Interviewer: The target is the bacterial antitermination protein NusB: MSQKYHFQAVIESAGGGGAFVIIPFDVEKVFGQKRVKIRATIDGEPYRGTLVRMGTPHHMLLVLKEIREKIGKSFGDEVTIEFEEDLETRQVVIPADLQQAFKAAPAAQAFFNRLSYSHQREYVNWIAEAKREQTRQSRIQRTIEMLIQGKSEH

The starting design is a 70-residue minibinder: PHFEFLEELTPAQREQVIQFVEMYKFFYKKGKIPIEEVLDNIAFPIEDSEVDTGGELEEYIKYVLSQPLN

Modelled complex:
Amino acid sequence: MSQKYHFQAVIESAGGGGAFVIIPFDVEKVFGQKRVKIRATIDGEPYRGTLVRMGTPHHMLLVLKEIREKIGKSFGDEVTIEFEEDLETRQVVIPADLQQAFKAAPAAQAFFNRLSYSHQREYVNWIAEAKREQTRQSRIQRTIEMLIQGKSEH
Amino acid sequence: PHFEFLEELTPAQREQVIQFVEMYKFFYKKGKIPIEEVLDNIAFPIEDSEVDTGGELEEYIKYVLSQPLN
Repeated sequence: MSQKYHFQAVIESAGGGGAFVIIPFDVEKVFGQKRVKIRATIDGEPYRGTLVRMGTPHHMLLVLKEIREKIGKSFGDEVTIEFEEDLETRQVVIPADLQQAFKAAPAAQAFFNRLSYSHQREYVNWIAEAKREQTRQSRIQRTIEMLIQGKSEH
Repeated sequence: PHFEFLEELTPAQREQVIQFVEMYKFFYKKGKIPIEEVLDNIAFPIEDSEVDTGGELEEYIKYVLSQPLN
């Protein structure tokens, strides 16, 4: 079902021991997504990562030092990359009453959707831990307020 | 400074976080990138660990960004 992609790229230095490769095609156009989770091999070495744009024209992929050591390559060396989209989704289940509150607060929903899985889970768990309906609704309201303020944690 | 959440990650996960944040610093110094975009991009290795960062990830990123490039 998922399409596989194949290309060669040169390992580039990001300073501080960081390294990356440039994705040679328009990832957002091809995938319709700003960020793409992938399963890959780098010179045959398994790797799971994310295609991201760092304020640059092209997306890139981090090439871990451990991977570089295993394949015996460094900055300036060419690698062969094969990958497919990793469709395994880790999503927090958003309860219906929180979903309704998000409909009334689109900015809060937008910020929540940009949070990590862990931050999303902590907000939802905090709401779910309420024993009384009144407390639950107060926590939903507080969650909306904190998300509007750009707070990643309650 | 000491960031306790890094010690709780597996060595592989720790290196992924460290190297990704260093890559972010490199590109951040060239142009602005929102910290929320970085947090979203590195959630994958942390989610597998079940490590509670207690907000230290964002503080770690801010610390690294405050350091000069090598």

Where do they meet?

Designer: Every structure and binding effect here is computed, not measured. The binder's second helix lays F20, M23, Y24, F26 and F27 over a hydrophobic patch that includes target A14, F20, V52, M54, M60 and L62, with binder Q16 and Q19 at its edge. The third helix and following loop face a more basic area: binder D40 and N41 meet target R35, binder F44 lies against target K37 and R48, and binder D48 pairs with target R90.

Interviewer: What does the binder variant Q19F/E36P do?

Designer: Predicted binding is about the same, so the starting design stays. Binder Q19 touches target L62 and L64 and hydrogen-bonds to the K65 backbone. Phenylalanine instead rests on target G18, F20, M60 and L62. The binder shifts, and its E15 takes over the backbone bond, which may compensate. Position 36, in the third helix, makes no lasting contact either way.

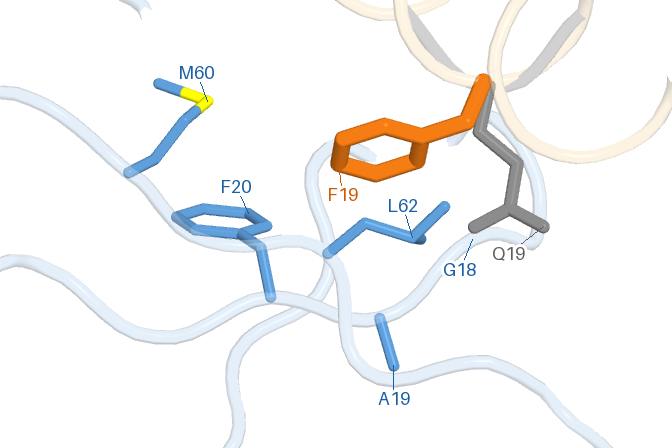
Q19F near target F20, M60 and L62, with the old side chain gray, the new one orange and target residues blue. The close-ups each come from a single predicted structure, whose polar contacts are dashed; some don't hold up in repeat predictions, and the text doesn't count them.

Interviewer: And F26L/E47Y?

Designer: The predicted effect is negative. Beforehand, binder F26 sits on target A14 and binder E47 on target Y117. The variant cannot be placed reliably, so there are no new contacts to compare, and this pair alone cannot show which substitution is responsible.

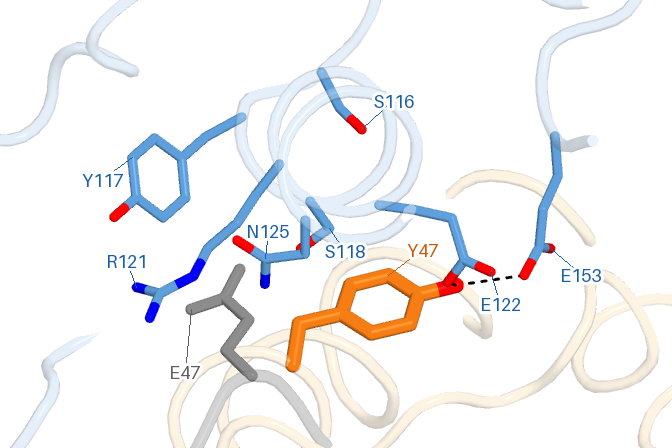
E47Y with target Y117, R121 and their neighbors.

Interviewer: How about Q19E/D40E?

Designer: The calculation has no clear preference. Binder E19 keeps glutamine's contacts and adds a salt bridge to target R68, while binder E40 pairs with target R35 just as aspartate does. Exposed salt bridges often gain little over contact with water, which may apply here.

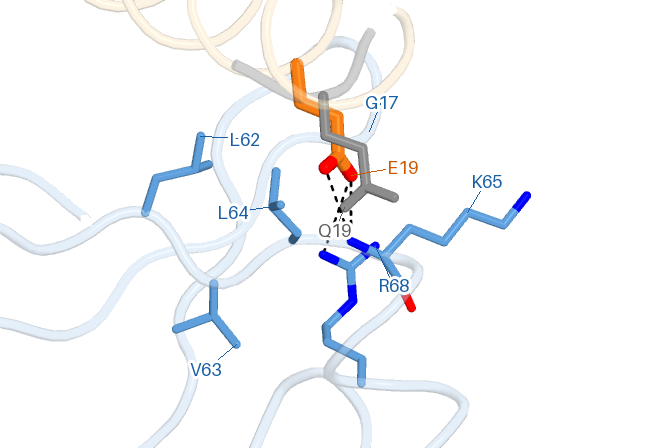
Q19E beside target L62, L64, K65 and R68.

Interviewer: What happens with D48Y?

Designer: The modelled interaction holds steady. This loop residue gives up its salt bridge with target R90. Tyrosine lies against target K37 and R48 and hydrogen-bonds to target D86, while its backbone bonds to R90. It looks like an even trade.

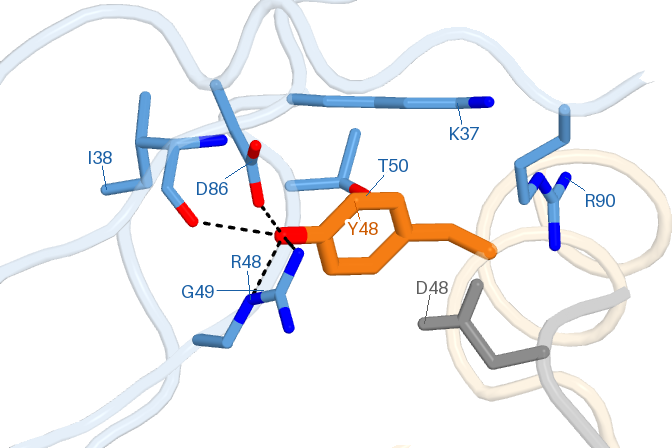
D48Y among target K37, R48, D86 and R90.

Interviewer: And Q19E/N70Q?

Designer: The predicted effect is neutral. Glutamate again preserves the contacts with target L62, L64 and the K65 backbone. The binder's terminal residue only grazes the target, at G16 before and G15 after, so it probably has little influence.

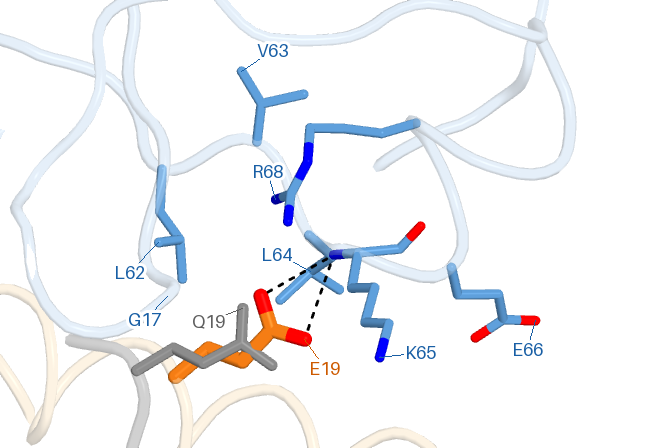
Q19E near target L62, L64 and K65.

Interviewer: What about F26L alone?

Designer: It is predicted to impair binding. Again no reliable placement emerges, so this substitution could account for the F26L/E47Y result. Target A14 offers only a small side chain, and a broad aromatic ring may cover that shallow surface better than branched leucine.

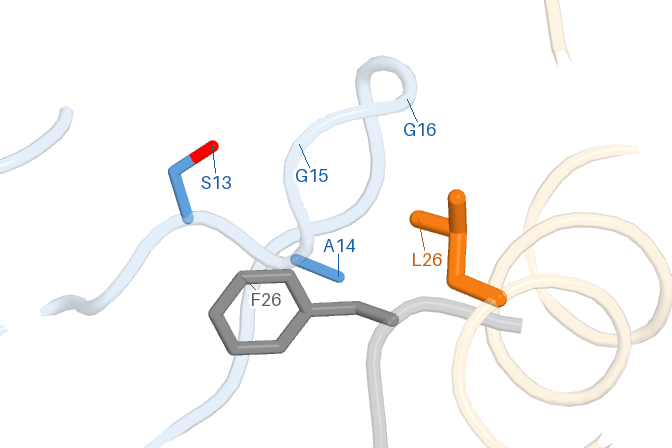
F26L beside target S13, A14, G15 and G16.

Interviewer: How does Q19I fare?

Designer: Modelled binding hardly changes, leaving the start as the best design so far. Isoleucine touches target G18 and L62, but its side chain cannot hydrogen-bond to the K65 backbone. As with phenylalanine, the binder shifts and its E15 supplies that bond, perhaps explaining the tolerance.

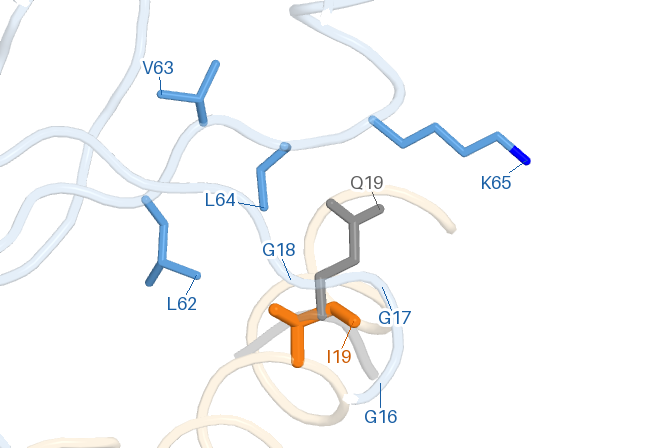
Q19I with target G18, L62, L64 and K65.

Interviewer: What does N41D do?

Designer: The modelled interaction gets stronger, and this becomes the best design so far. In the third helix, a hydrogen bond to target R35 becomes a salt bridge. Binder D48 also pairs with target K37, binder F44 reaches target R35, and binder F26 reaches target G15. A negative charge plausibly suits this basic area.

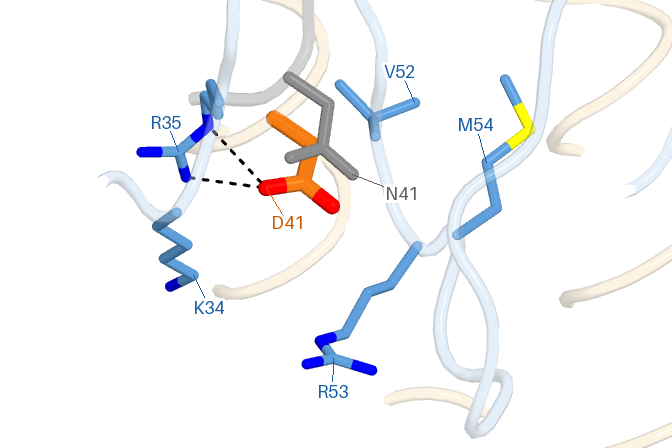
N41D near target R35, V52 and R53.

Interviewer: And I33H on that background?

Designer: It is disfavored by the calculation. Binder I33, in the loop between the interface helices, rests on target G55 in this background, whereas histidine finds no stable partner. Binder D40 and D41 gain contact with target R35, but apparently that cannot replace the nonpolar loop contact.

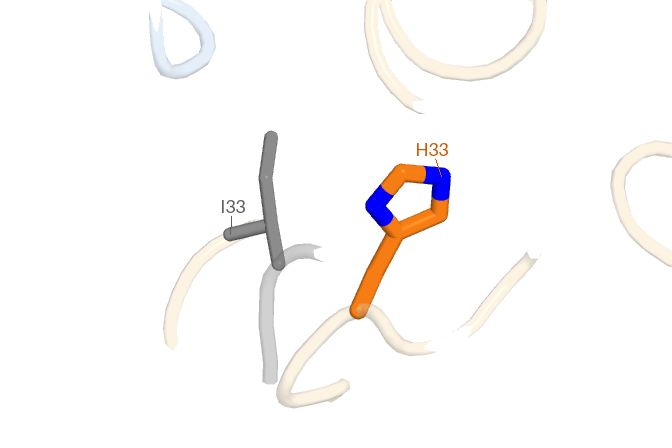
I33H, with no target residue close enough to be drawn.

Interviewer: What about F44Y?

Designer: The modelled interaction gets weaker. Binder F44 spans target R35, K37 and T50, while tyrosine keeps only R35. Phenylalanine can lie along the hydrocarbon parts of these side chains, and an added hydroxyl may be hard to accommodate there.

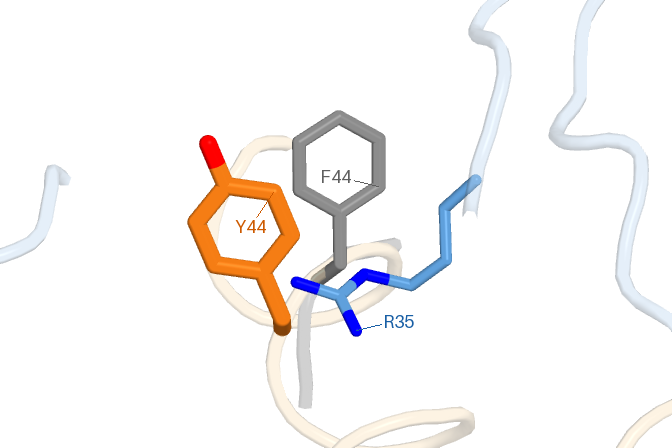
F44Y beside target R35.

Interviewer: How does binder F20W turn out?

Designer: Its predicted effect is negative. Tryptophan retains the contacts with target V52, M54 and L62 and adds T50, but the binder shifts. Although its E15 gains contacts, its Q19, F44 and D48 lose target L64, R35 and K37, respectively. The larger ring seems to push other parts of the interface out of place.

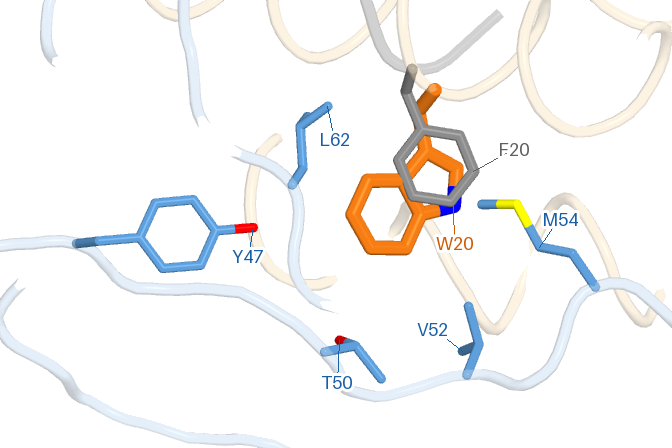
F20W among target T50, V52, M54 and L62.

Interviewer: And Y24H?

Designer: It is predicted to improve binding greatly, and joins N41D in the best design so far. Both rings sit against target M54, while binder F20 loses that methionine and binder I33 loses target G55. These contacts don't explain the gain. A smaller ring may fit more comfortably, but that is conjecture.

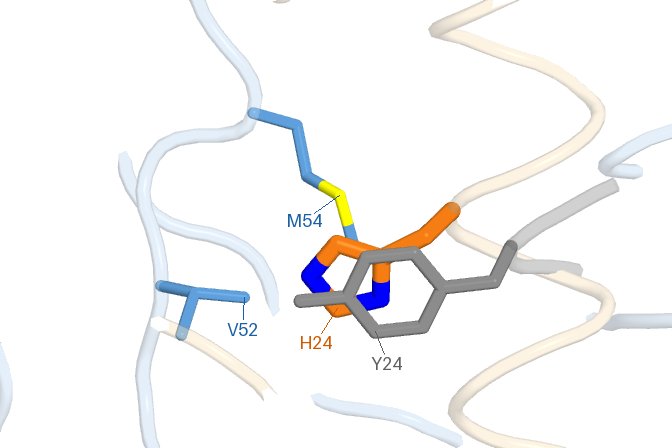
Y24H beside target V52 and M54.

Interviewer: What does M23L do?

Designer: Predicted binding stays level, so the substitution is not kept. Leucine touches the same target residues as methionine: F20, M54 and L62. Either hydrophobic side chain seems able to fill the middle of this patch.

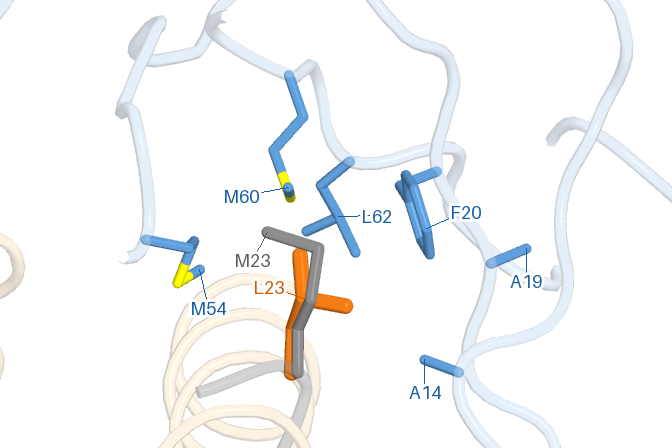
M23L among target F20, M54 and L62.

Interviewer: And M23L/D41N?

Designer: The pair is favored by the calculation and becomes the best design so far. Binder L23 keeps methionine's partners. The restored N41 trades the salt bridge with target R35 for a hydrogen bond, stays against target V52, and adds a bond to the target R53 backbone. Binder F44 gains target V36, while binder D48 loses target K37. Since M23L alone is neutral, the gain probably involves asparagine, by itself or together with leucine. Aspartate is preferred alongside binder M23 and Y24, so the choice at 41 appears to depend on context.

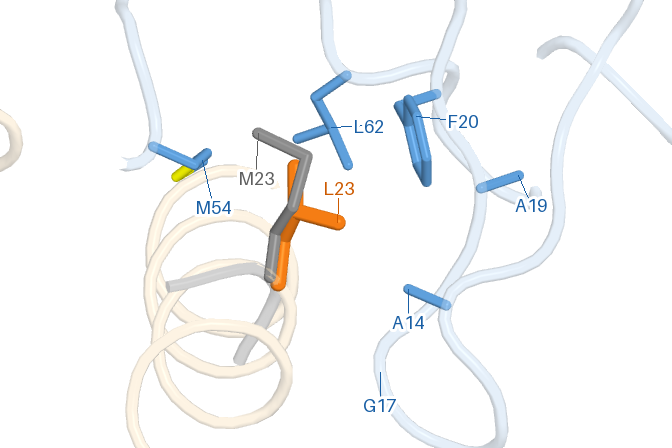
M23L with target A14, F20, M54 and L62.

Interviewer: What happens with P45L?

Designer: The predicted effect is neutral. Binder P45, in the third helix, only brushes target K37 and T50. With leucine, the binder backbone at 44 and 45 hydrogen-bonds to target K37, and binder D40 and D48 gain salt bridges. The contacts don't show why no benefit follows.

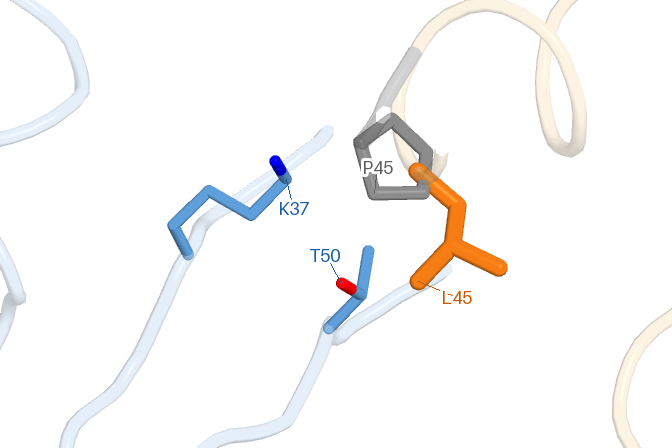
P45L beside target K37 and T50.

Interviewer: How about F27L?

Designer: This substitution is predicted to impair binding. Binder F27 reaches across target F20, M54, T56 and M60, whereas leucine touches only M54. The smaller side chain probably leaves this end of the patch poorly covered, and a regained salt bridge from binder D48 to target K37 does not make up for it.

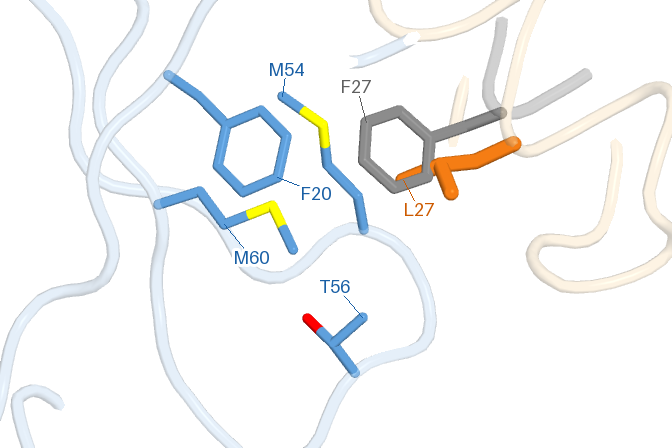
F27L among target F20, M54, T56 and M60.

Interviewer: And I35F/E50G?

Designer: The calculation rates it about level with the best design so far. Position 35, in the third helix, has no persistent target contact with either side chain. Nor does binder E50 in the loop, and glycine there merely skims target R90, Y117 and R121. Both positions appear peripheral.

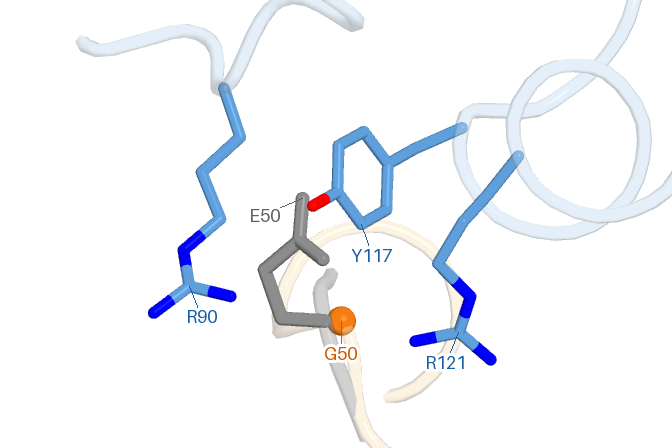
E50G near target R90, Y117 and R121.

Interviewer: What about E15K/P45L?

Designer: The modelled interaction is essentially unchanged, so neither substitution is kept. In the second helix, E15 grazes target L64, while lysine rests against target E66. Binder L45, like proline, makes only glancing contact with target K37 and T50. A few contacts appear elsewhere, including binder Q19 with target E66, without evident benefit.

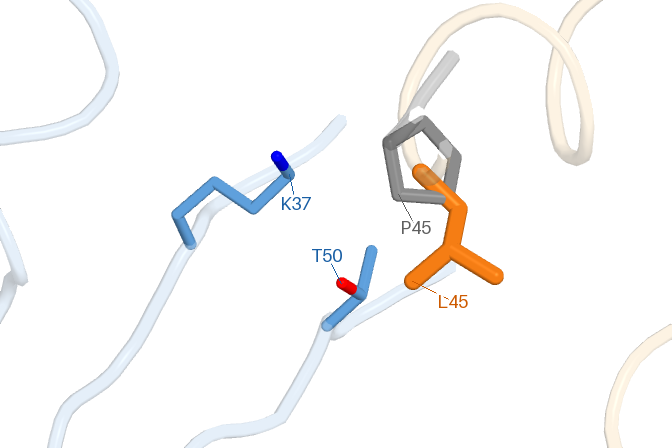
P45L with target K37 and T50.

Interviewer: Which design comes out best overall?

Designer: The one carrying M23L/Y24H, with position 41 back at asparagine. Its predicted binding is far better than the starting design's, and its interface is modelled with confidence: PHFEFLEELTPAQREQVIQFVELHKFFYKKGKIPIEEVLDNIAFPIEDSEVDTGGELEEYIKYVLSQPLN

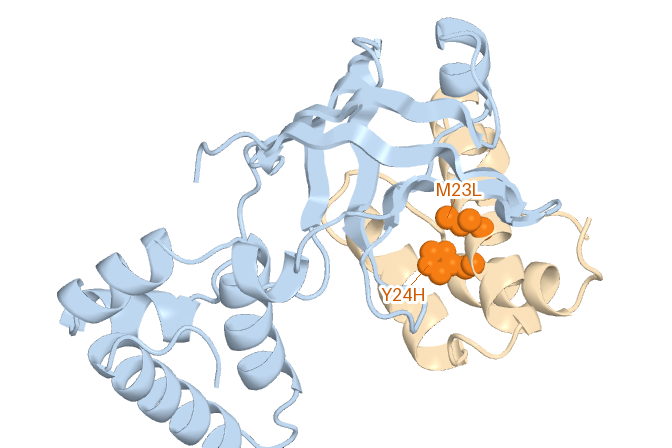
The whole final complex, with the target pale blue, the binder pale orange and the M23L/Y24H side chains as orange spheres.

Interviewer: So what does this target want from a binder?

Designer: The predictions favor a helix with well-sized hydrophobic side chains over the target's nonpolar patch. That means binder F20 against target V52 and L62, binder F26 over target A14 and G15, and binder F27 across target F20, M54, T56 and M60. Leucine or methionine fits at 23. Histidine in place of tyrosine at 24, beside target M54, gives the largest predicted gain.

On the basic side, they favor phenylalanine at 44 and a polar partner for target R35 at 41, with asparagine in the best combination. Isoleucine suits the loop at 33. In the best design, binder E37 and E47 also form salt bridges with target R35 and R121, respectively.

They disfavor leucine at 26 or 27, tryptophan at 20, tyrosine at 44 and histidine at 33. Binder positions 19, 45 and 48 tolerate the substitutions tried, but extra contacts there bring no clear predicted gain.